A phenylalanine in a loop of the endolytic peptidoglycan transglycosylase RlpA from Bradyrhizobium offered an aromatic ring to a 93-residue minibinder, amid a largely polar and charged surface. Every structure and binding effect described here was computed, by predicting the complex and scoring its interface, and none was measured.

Target sequence: MKTAATSAAILLFASCAANAESGLASYYRGIGRNGEMTCAHRHRAFGTMLTVSYRGRSIRCRVNDRGPFIRGRIIDVSTTAARALGILQHGVAHVVIQ

Starting binder: ESLEERIERLLRAVERLAERVGADGPYDEEYYYDEEGMSPEEQRRLGVRILRASVRALRRAFNRPGRSPEEEAEIAAKVEKYAEALRELLRMR

Folding the sequences together gives this model.
């Protein structure tokens, strides 16, 4: 009955959380064209859309590059994405990607 | 210095680092790497392998005939990014 619908919603949220990856993000000028939101990831296939979240803000970026190459950093984002996330002032920030 | 010369210099530098840290062997881009299960040294070597492969891919992209100005600008931006990554990798041991 109505209880089953609530249980399904909980399972869907749990599935989304299971794909989350967290770590340090940085940004680079010149990656991403004409204000495009792009990102670099070590392994995700080019063309993948990732959601990057920082302190209650989120953006979506298209993977178009490899890196970052330093342990502990999980993603580089375009300057446009960094501005929208509010991380330009910090250089490096702890984010969640999914 | 031309973009080609910058790419070749970057490639030589990353090849030297890869040889020094034992990261100059084959790298399979399709292979899954469980980075959280690796030691810090293994993670550094993986980062060097990925950077080496990325610089080699960048040289291939530069050598393709018919590059647009937009493609060349992206190559130049990646050269700067990869050079910074190389400097960071050199500092971390």
């Amino acid at each position: 009955m109505k209880t089953a619908a609530t249980s399904a919603a909980i399972l869907l949220f749990a599935s989304c959380a299971a794909n989350a990856e967290s770590g340090l993000a940085s940004y680079y000028r010149g990656i991403g064209r004409n204000g495009e939101m792009t990102c670099a990831h070590r392994h995700r296939a080019f063309g993948t859309m990732l959601t990057v979240s920082y302190r209650g803000r989120s953006i979506r970026c298209r993977v178009n590059d490899r890196g970052p190459f330093i342990r502990g950093r999980i993603i580089d984002v375009s300057t446009t994405a960094a501005r929208a996330l509010g991380i330009l002032q910090h250089g490096v920030a702890h984010v969640v990607i999914q | 210095e031309s973009l080609e010369e910058r790419i070749e210099r970057l490639l030589r530098a990353v090849e030297r680092l890869a040889e020094r840290v034992g990261a100059d062997g084959p790298y399979d881009e399709e292979y899954y790497y469980d980075e959280e299960g690796m030691s810090p040294e293994e993670q550094r070597r993986l980062g060097v392998r990925i950077l080496r492969a990325s610089v080699r891919a960048l040289r291939r992209a530069f050598n393709r005939p018919g590059r647009s100005p937009e493609e060349e600008a992206e190559i130049a931006a990646k050269v700067e990014k990869y050079a910074e990554a190389l400097r960071e990798l050199l500092r971390m041991r």

That ring, the target's Phe69, was initially surrounded by the binder's Ile50, Leu51 and Ser54 from helix 2 and Tyr82 and Ala85 from helix 3. Next to it, the target's Ile70 lay against binder residues Glu88, Leu89 and Met92. On the polar parts of the site, the binder's Lys78 and Lys81 paired with the target's Asp65, and a binder loop reached the target's Arg42 and His43. Each variant was made from the best design so far and compared with it.

The E71L variant ranked about level with the starting design. Neither glutamate nor leucine at this helix 3 position made steady contact with the target, so trading charge for hydrophobicity had little to act on. The binder's Ala77 gained a contact with the target's Ile31 without evident benefit, and the starting design was retained.

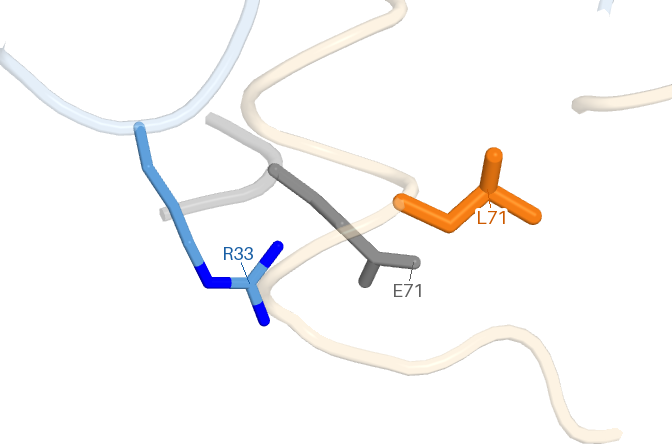
E71L is shown near the target's Arg33, with the old side chain in gray, the new one in orange and the target in blue. Here and below, any dashes link polar atoms that lie close in one sampled model; the discussion ignores those that don't recur across predictions.

L51R was predicted to impair binding severely. The binder's Leu51 had rested against the target's Phe69, whereas the arginine variant could not be placed on the target with confidence. A charged group was probably a poor replacement for a hydrocarbon surface beside this ring.

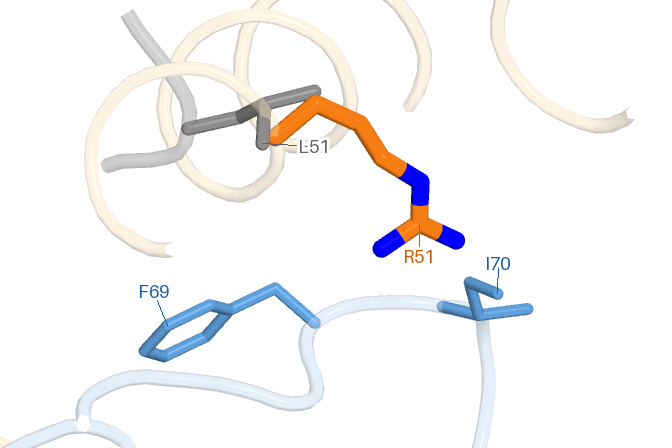
L51R is shown with the target's Phe69 and Ile70.

F62L, in helix 2, was superior by the score and became the best design so far. Neither side chain touched the target steadily, but two hydrogen bonds appeared elsewhere: from the binder's Tyr27 to the backbone of the target's Arg42, and between the backbone of the binder's Lys81 and the target's Tyr28. The smaller side chain may have let the binder settle differently, although contacts at position 62 offered no explanation.

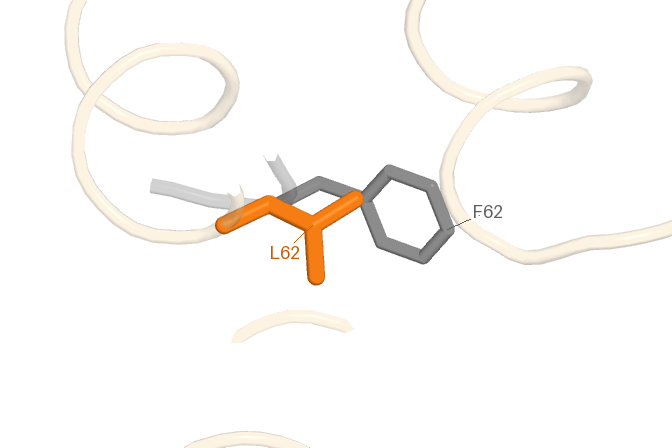
F62L is shown in close-up, with no target residue near enough to be drawn.

The M92D variant was predicted to bind more tightly, and the substitution was carried forward with F62L. Methionine, in the binder's terminal loop, had lain against the target's Ile70. Aspartate gave up that contact for a salt bridge with the target's Arg71, while the binder's Leu89 gained contact with the target's Phe69. At this edge of the site, a complementary charge appeared to be worth more than a flexible nonpolar side chain.

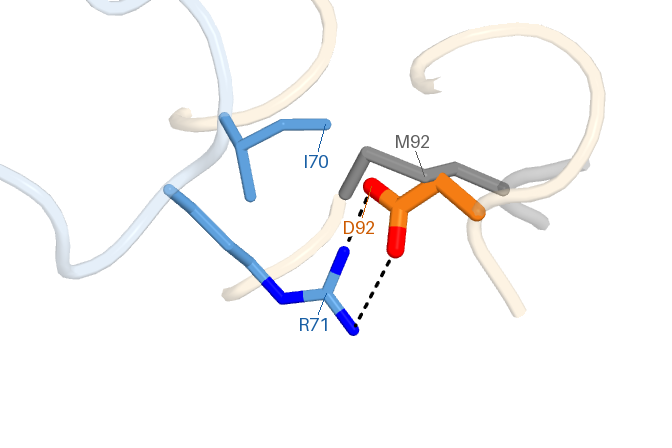
M92D is shown beside the target's Ile70 and Arg71.

Q43T ranked far lower. Threonine still leaned on the target's Arg71 from helix 2, as glutamine had, but the binder's Glu35 lost its hydrogen bond to the target's His43, and the binder's Leu89 lost the target's Phe69. Threonine is shorter, branches at the beta carbon and is less suited to a helix, so it may have preserved the local contact at the expense of the wider fit.

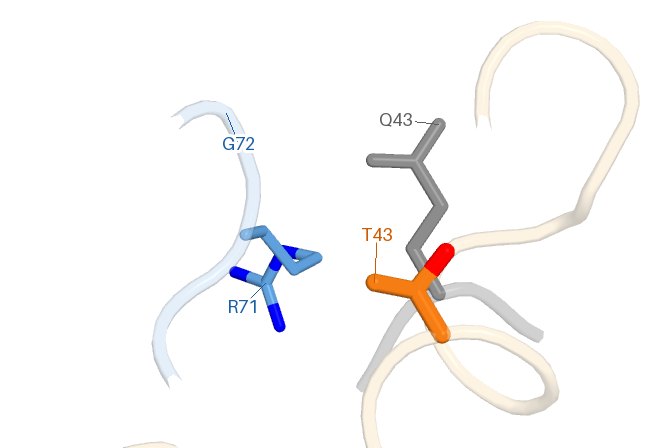
Q43T is shown with the target's Arg71 and Gly72.

K78E was markedly inferior by the score. In the best design so far, Lys78 of helix 3 lay against the target's Ile31 and Asp65 and donated a hydrogen bond to the backbone of the target's Asn64. Glutamate could not donate that bond and would have brought a negative charge close to the aspartate. The binder adopted another pose, in which Glu78 paired with the target's Arg73, so this new salt bridge came with a changed interface.

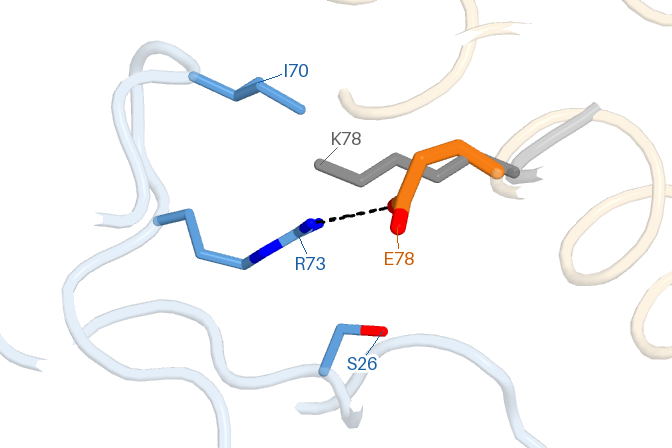
K78E is shown with the target's Ser26, Ile70 and Arg73, the old binder laid onto the new pose.

Phenylalanine at the same position, K78F, was also predicted to bind much more weakly, and no reliable arrangement of the complex emerged. An aromatic ring might have offered a surface to the target's Ile31, but it lacked the flexible chain and terminal amino group with which lysine had reached the target's Asn64 backbone.

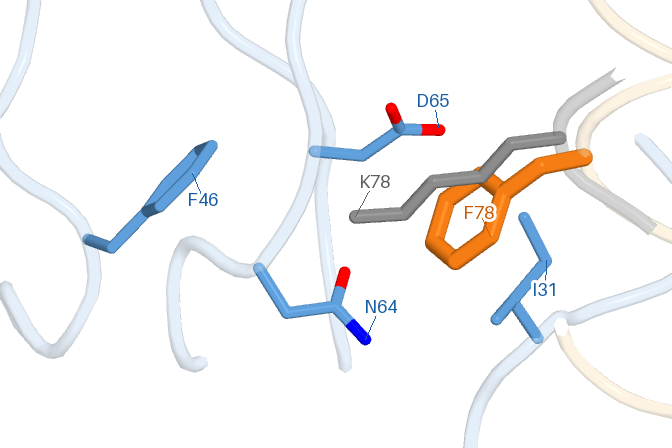
K78F is shown with the target's Ile31, Phe46, Asn64 and Asp65.

E74K left predicted binding essentially unchanged and was not adopted. The binder's Glu74, in helix 3, had rested on the target's Ile31, which lysine only grazed. With no salt bridge at stake, the sign of the charge here seemed to matter little.

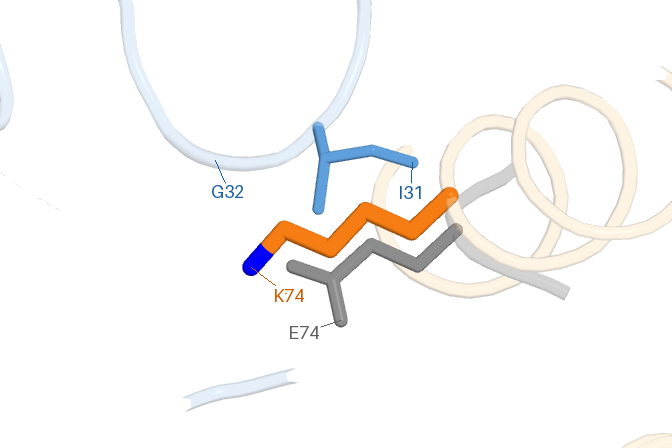
E74K is shown near the target's Ile31 and Gly32.

The S54V variant ranked lower. Like serine, valine in helix 2 touched the target's Arg66 and Phe69. However, the binder's Lys78 lost its contacts with the target's Ile31 and Asn64 backbone, and the binder's Lys81 lost its salt bridge to the target's Asp76. Although a nonpolar group might have seemed a natural neighbor for the ring, its extra bulk probably shifted the binder enough to loosen helix 3.

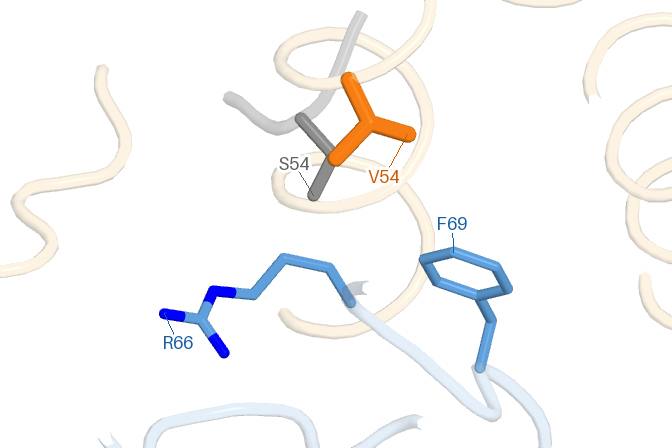
S54V is shown against the target's Arg66 and Phe69.

E35Y was predicted to weaken binding. From its loop, the binder's Glu35 had formed both a salt bridge with the target's Arg42 and a hydrogen bond with the target's His43. Tyrosine merely lay against the arginine, and the binder's Tyr27 also lost its hydrogen bond and packing with the histidine. The carboxylate appeared to organize a small polar network that an uncharged ring could not sustain.

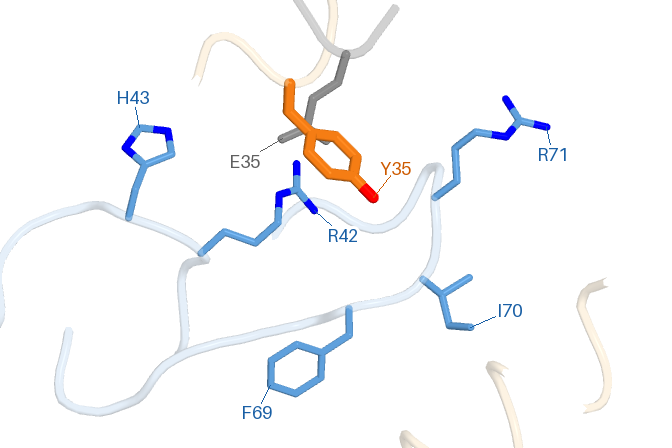
E35Y is shown with the target's Arg42, His43, Phe69, Ile70 and Arg71.

L89I was inferior by the score, though it only exchanged one isomer for another in helix 3. Leucine had touched the target's Phe69 and Ile70, while isoleucine just brushed Phe69. The binder's Tyr32 gained contact with the target's His43, but the binder's Tyr27 lost it, and the binder's Pro40 parted from the target's Arg71. Moving the branch closer to the backbone probably spoiled the fit, despite similar hydrophobicity.

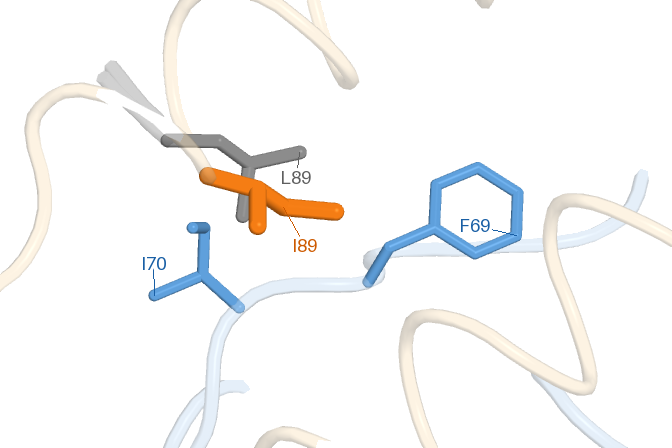
L89I is shown beside the target's Phe69 and Ile70.

The charge-conserving substitution K78R ranked far below the best design so far. Arginine retained lysine's contacts with the target's Ile31, Asp65 and Asn64 backbone, and added packing on the target's Phe46 and a salt bridge with Asp65. These contacts did not explain the decline. The broader guanidinium group may have fitted less well, but in any case additional interactions did not guarantee a better prediction.

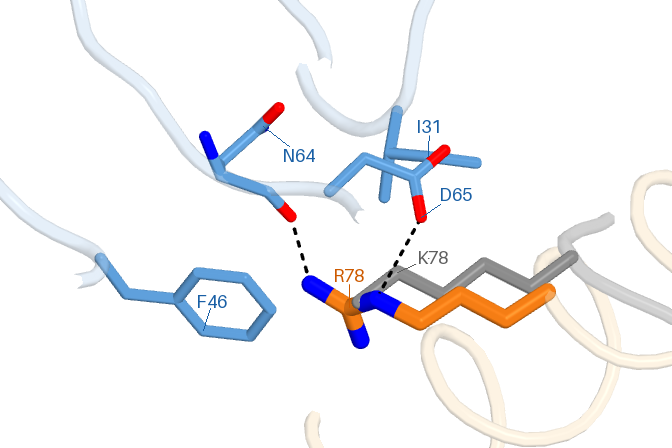
K78R is shown with the target's Ile31, Phe46, Asn64 and Asp65.

E74R made no appreciable difference to predicted binding, and glutamate was kept. Arginine had no lasting contact with the target, so the packing on the target's Ile31 was lost at little cost. Together with E74K, this suggested that binder position 74 was peripheral.

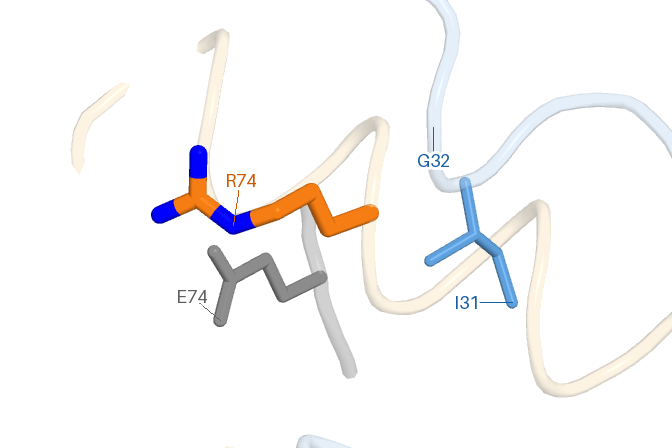
E74R is shown near the target's Ile31 and Gly32.

I50N was predicted to impair binding greatly. Isoleucine in helix 2 had spanned the target's Arg42 and Phe69, and with asparagine the binder's placement became uncertain. The shorter, polar amide probably removed a nonpolar surface shared by the two target residues while bringing in groups that needed hydrogen-bond partners.

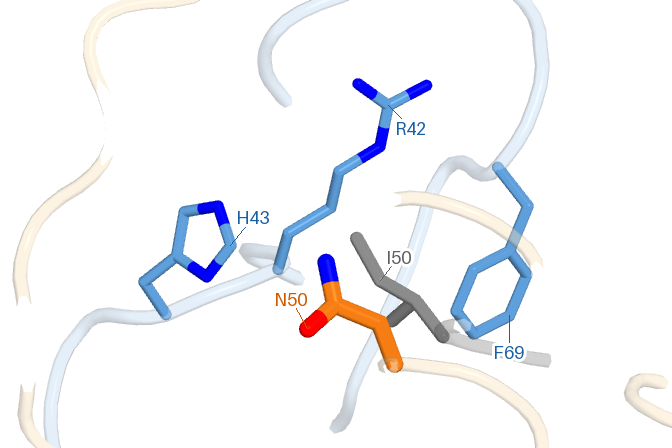
I50N is shown with the target's Arg42, His43 and Phe69.

A85Y ranked much lower. Alanine in helix 3 had touched only the target's Phe69, whereas tyrosine also reached the target's Gly67 and Pro68 and hydrogen-bonded to its Asp76. Elsewhere, the binder's Glu35 and Leu46 gained packing on the target's His43, and the binder's Ile50 on the target's Arg66. In exchange, the binder's Gln43, Lys78 and Lys81 lost their respective contacts with the target's Arg71, Ile31 and Asp76. The large ring seemed to make room for itself by disturbing established interactions.

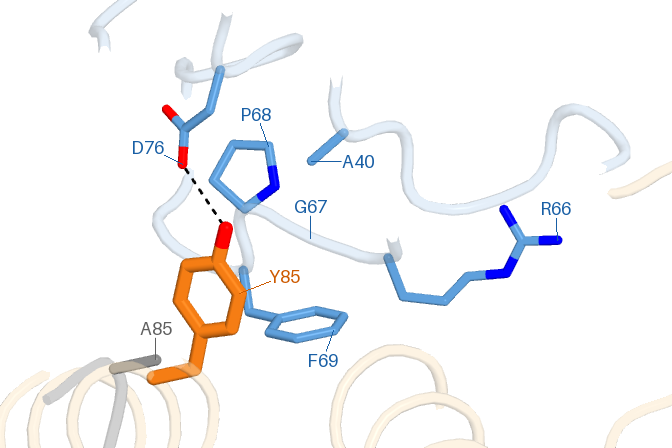
A85Y is shown with the target's Ala40, Arg66, Gly67, Pro68, Phe69 and Asp76.

The K78T variant was predicted to bind far more weakly and yielded no trustworthy docking. Threonine was presumably too short to reproduce lysine's packing on the target's Ile31 and Asp65 or its hydrogen bond to the target's Asn64. Acidic, aromatic, larger basic and small polar replacements had all fared badly here, pointing to a need for lysine's particular combination of reach, shape and charge.

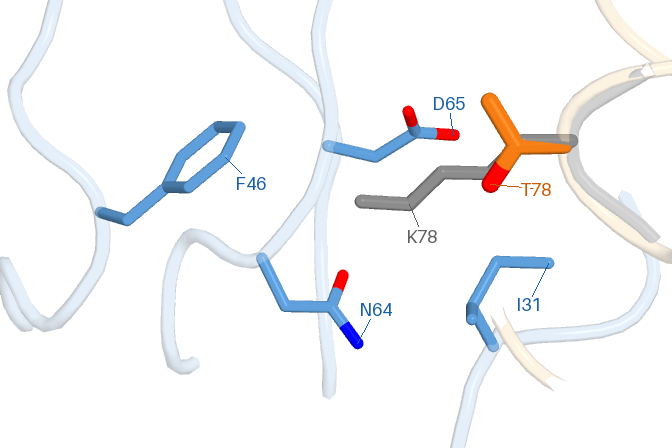
K78T is shown with the target's Ile31, Phe46, Asn64 and Asp65, the variant laid onto the earlier design's pose.

G47F was predicted to improve binding greatly and was adopted. Glycine in helix 2 had scarcely reached the target's Phe69, while phenylalanine packed against the target's Arg42, Phe69, Ile70 and Arg71 together. The binder's Glu29 gained a salt bridge with the target's Arg66, and the binder's Glu88 lost one with the target's Arg73. The ring probably filled a vacant space bordered by nonpolar side chains and arginines, both good partners for an aromatic group. Replacing glycine may also have steadied the helix.

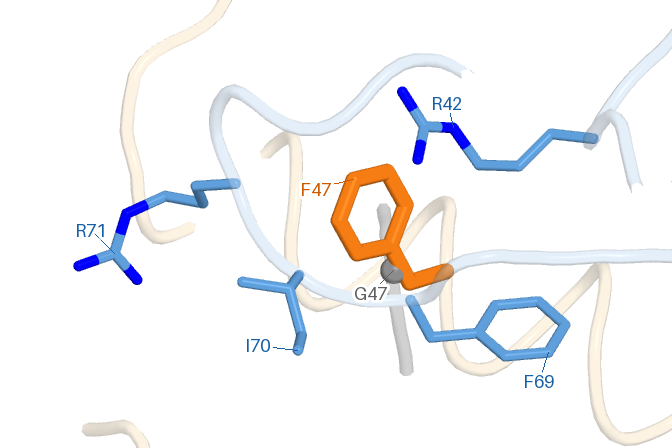
G47F is shown among the target's Arg42, Phe69, Ile70 and Arg71.

The best design overall combined G47F, F62L and M92D. It ranked far above the starting design, and its interface was predicted with confidence.

Final binder: ESLEERIERLLRAVERLAERVGADGPYDEEYYYDEEGMSPEEQRRLFVRILRASVRALRRALNRPGRSPEEEAEIAAKVEKYAEALRELLRDR

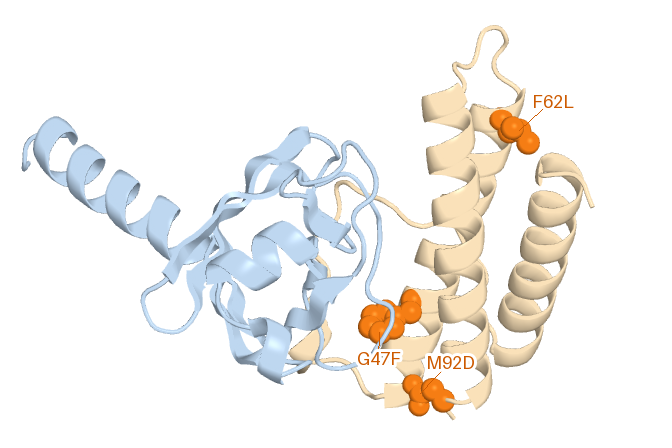
The whole final complex is shown with the target in pale blue, the binder in pale orange and the side chains that differ from the start as orange spheres.

For this target, the predictions favored a closely fitted nonpolar surface around its Phe69: an aromatic ring at binder position 47, with the hydrophobic Ile50 and Leu51 alongside and the small Ala85 on the other helix. The binder's Ser54 was best left small, and leucine was preferred to isoleucine at position 89, although Leu89 made no steady contact in the final complex. Leucine at position 62 helped from outside the interface.

Around this center, the predictions favored specific polar partners. The binder's Lys78 served the target's Asn64 and Asp65, supported at Asp65 by the binder's Lys81 and Tyr82, which were not varied. The binder's Glu35 suited the target's Arg42 and His43, and its Gln43 and Asp92 suited the target's Arg71. Binder positions 71 and 74 were indifferent to the changes tried. The substitutions to avoid were those that put polar or charged groups at positions 50 and 51, added bulk at 54 and 85, introduced beta branching at 43 and 89, removed the carboxylate at 35 or replaced the lysine at 78.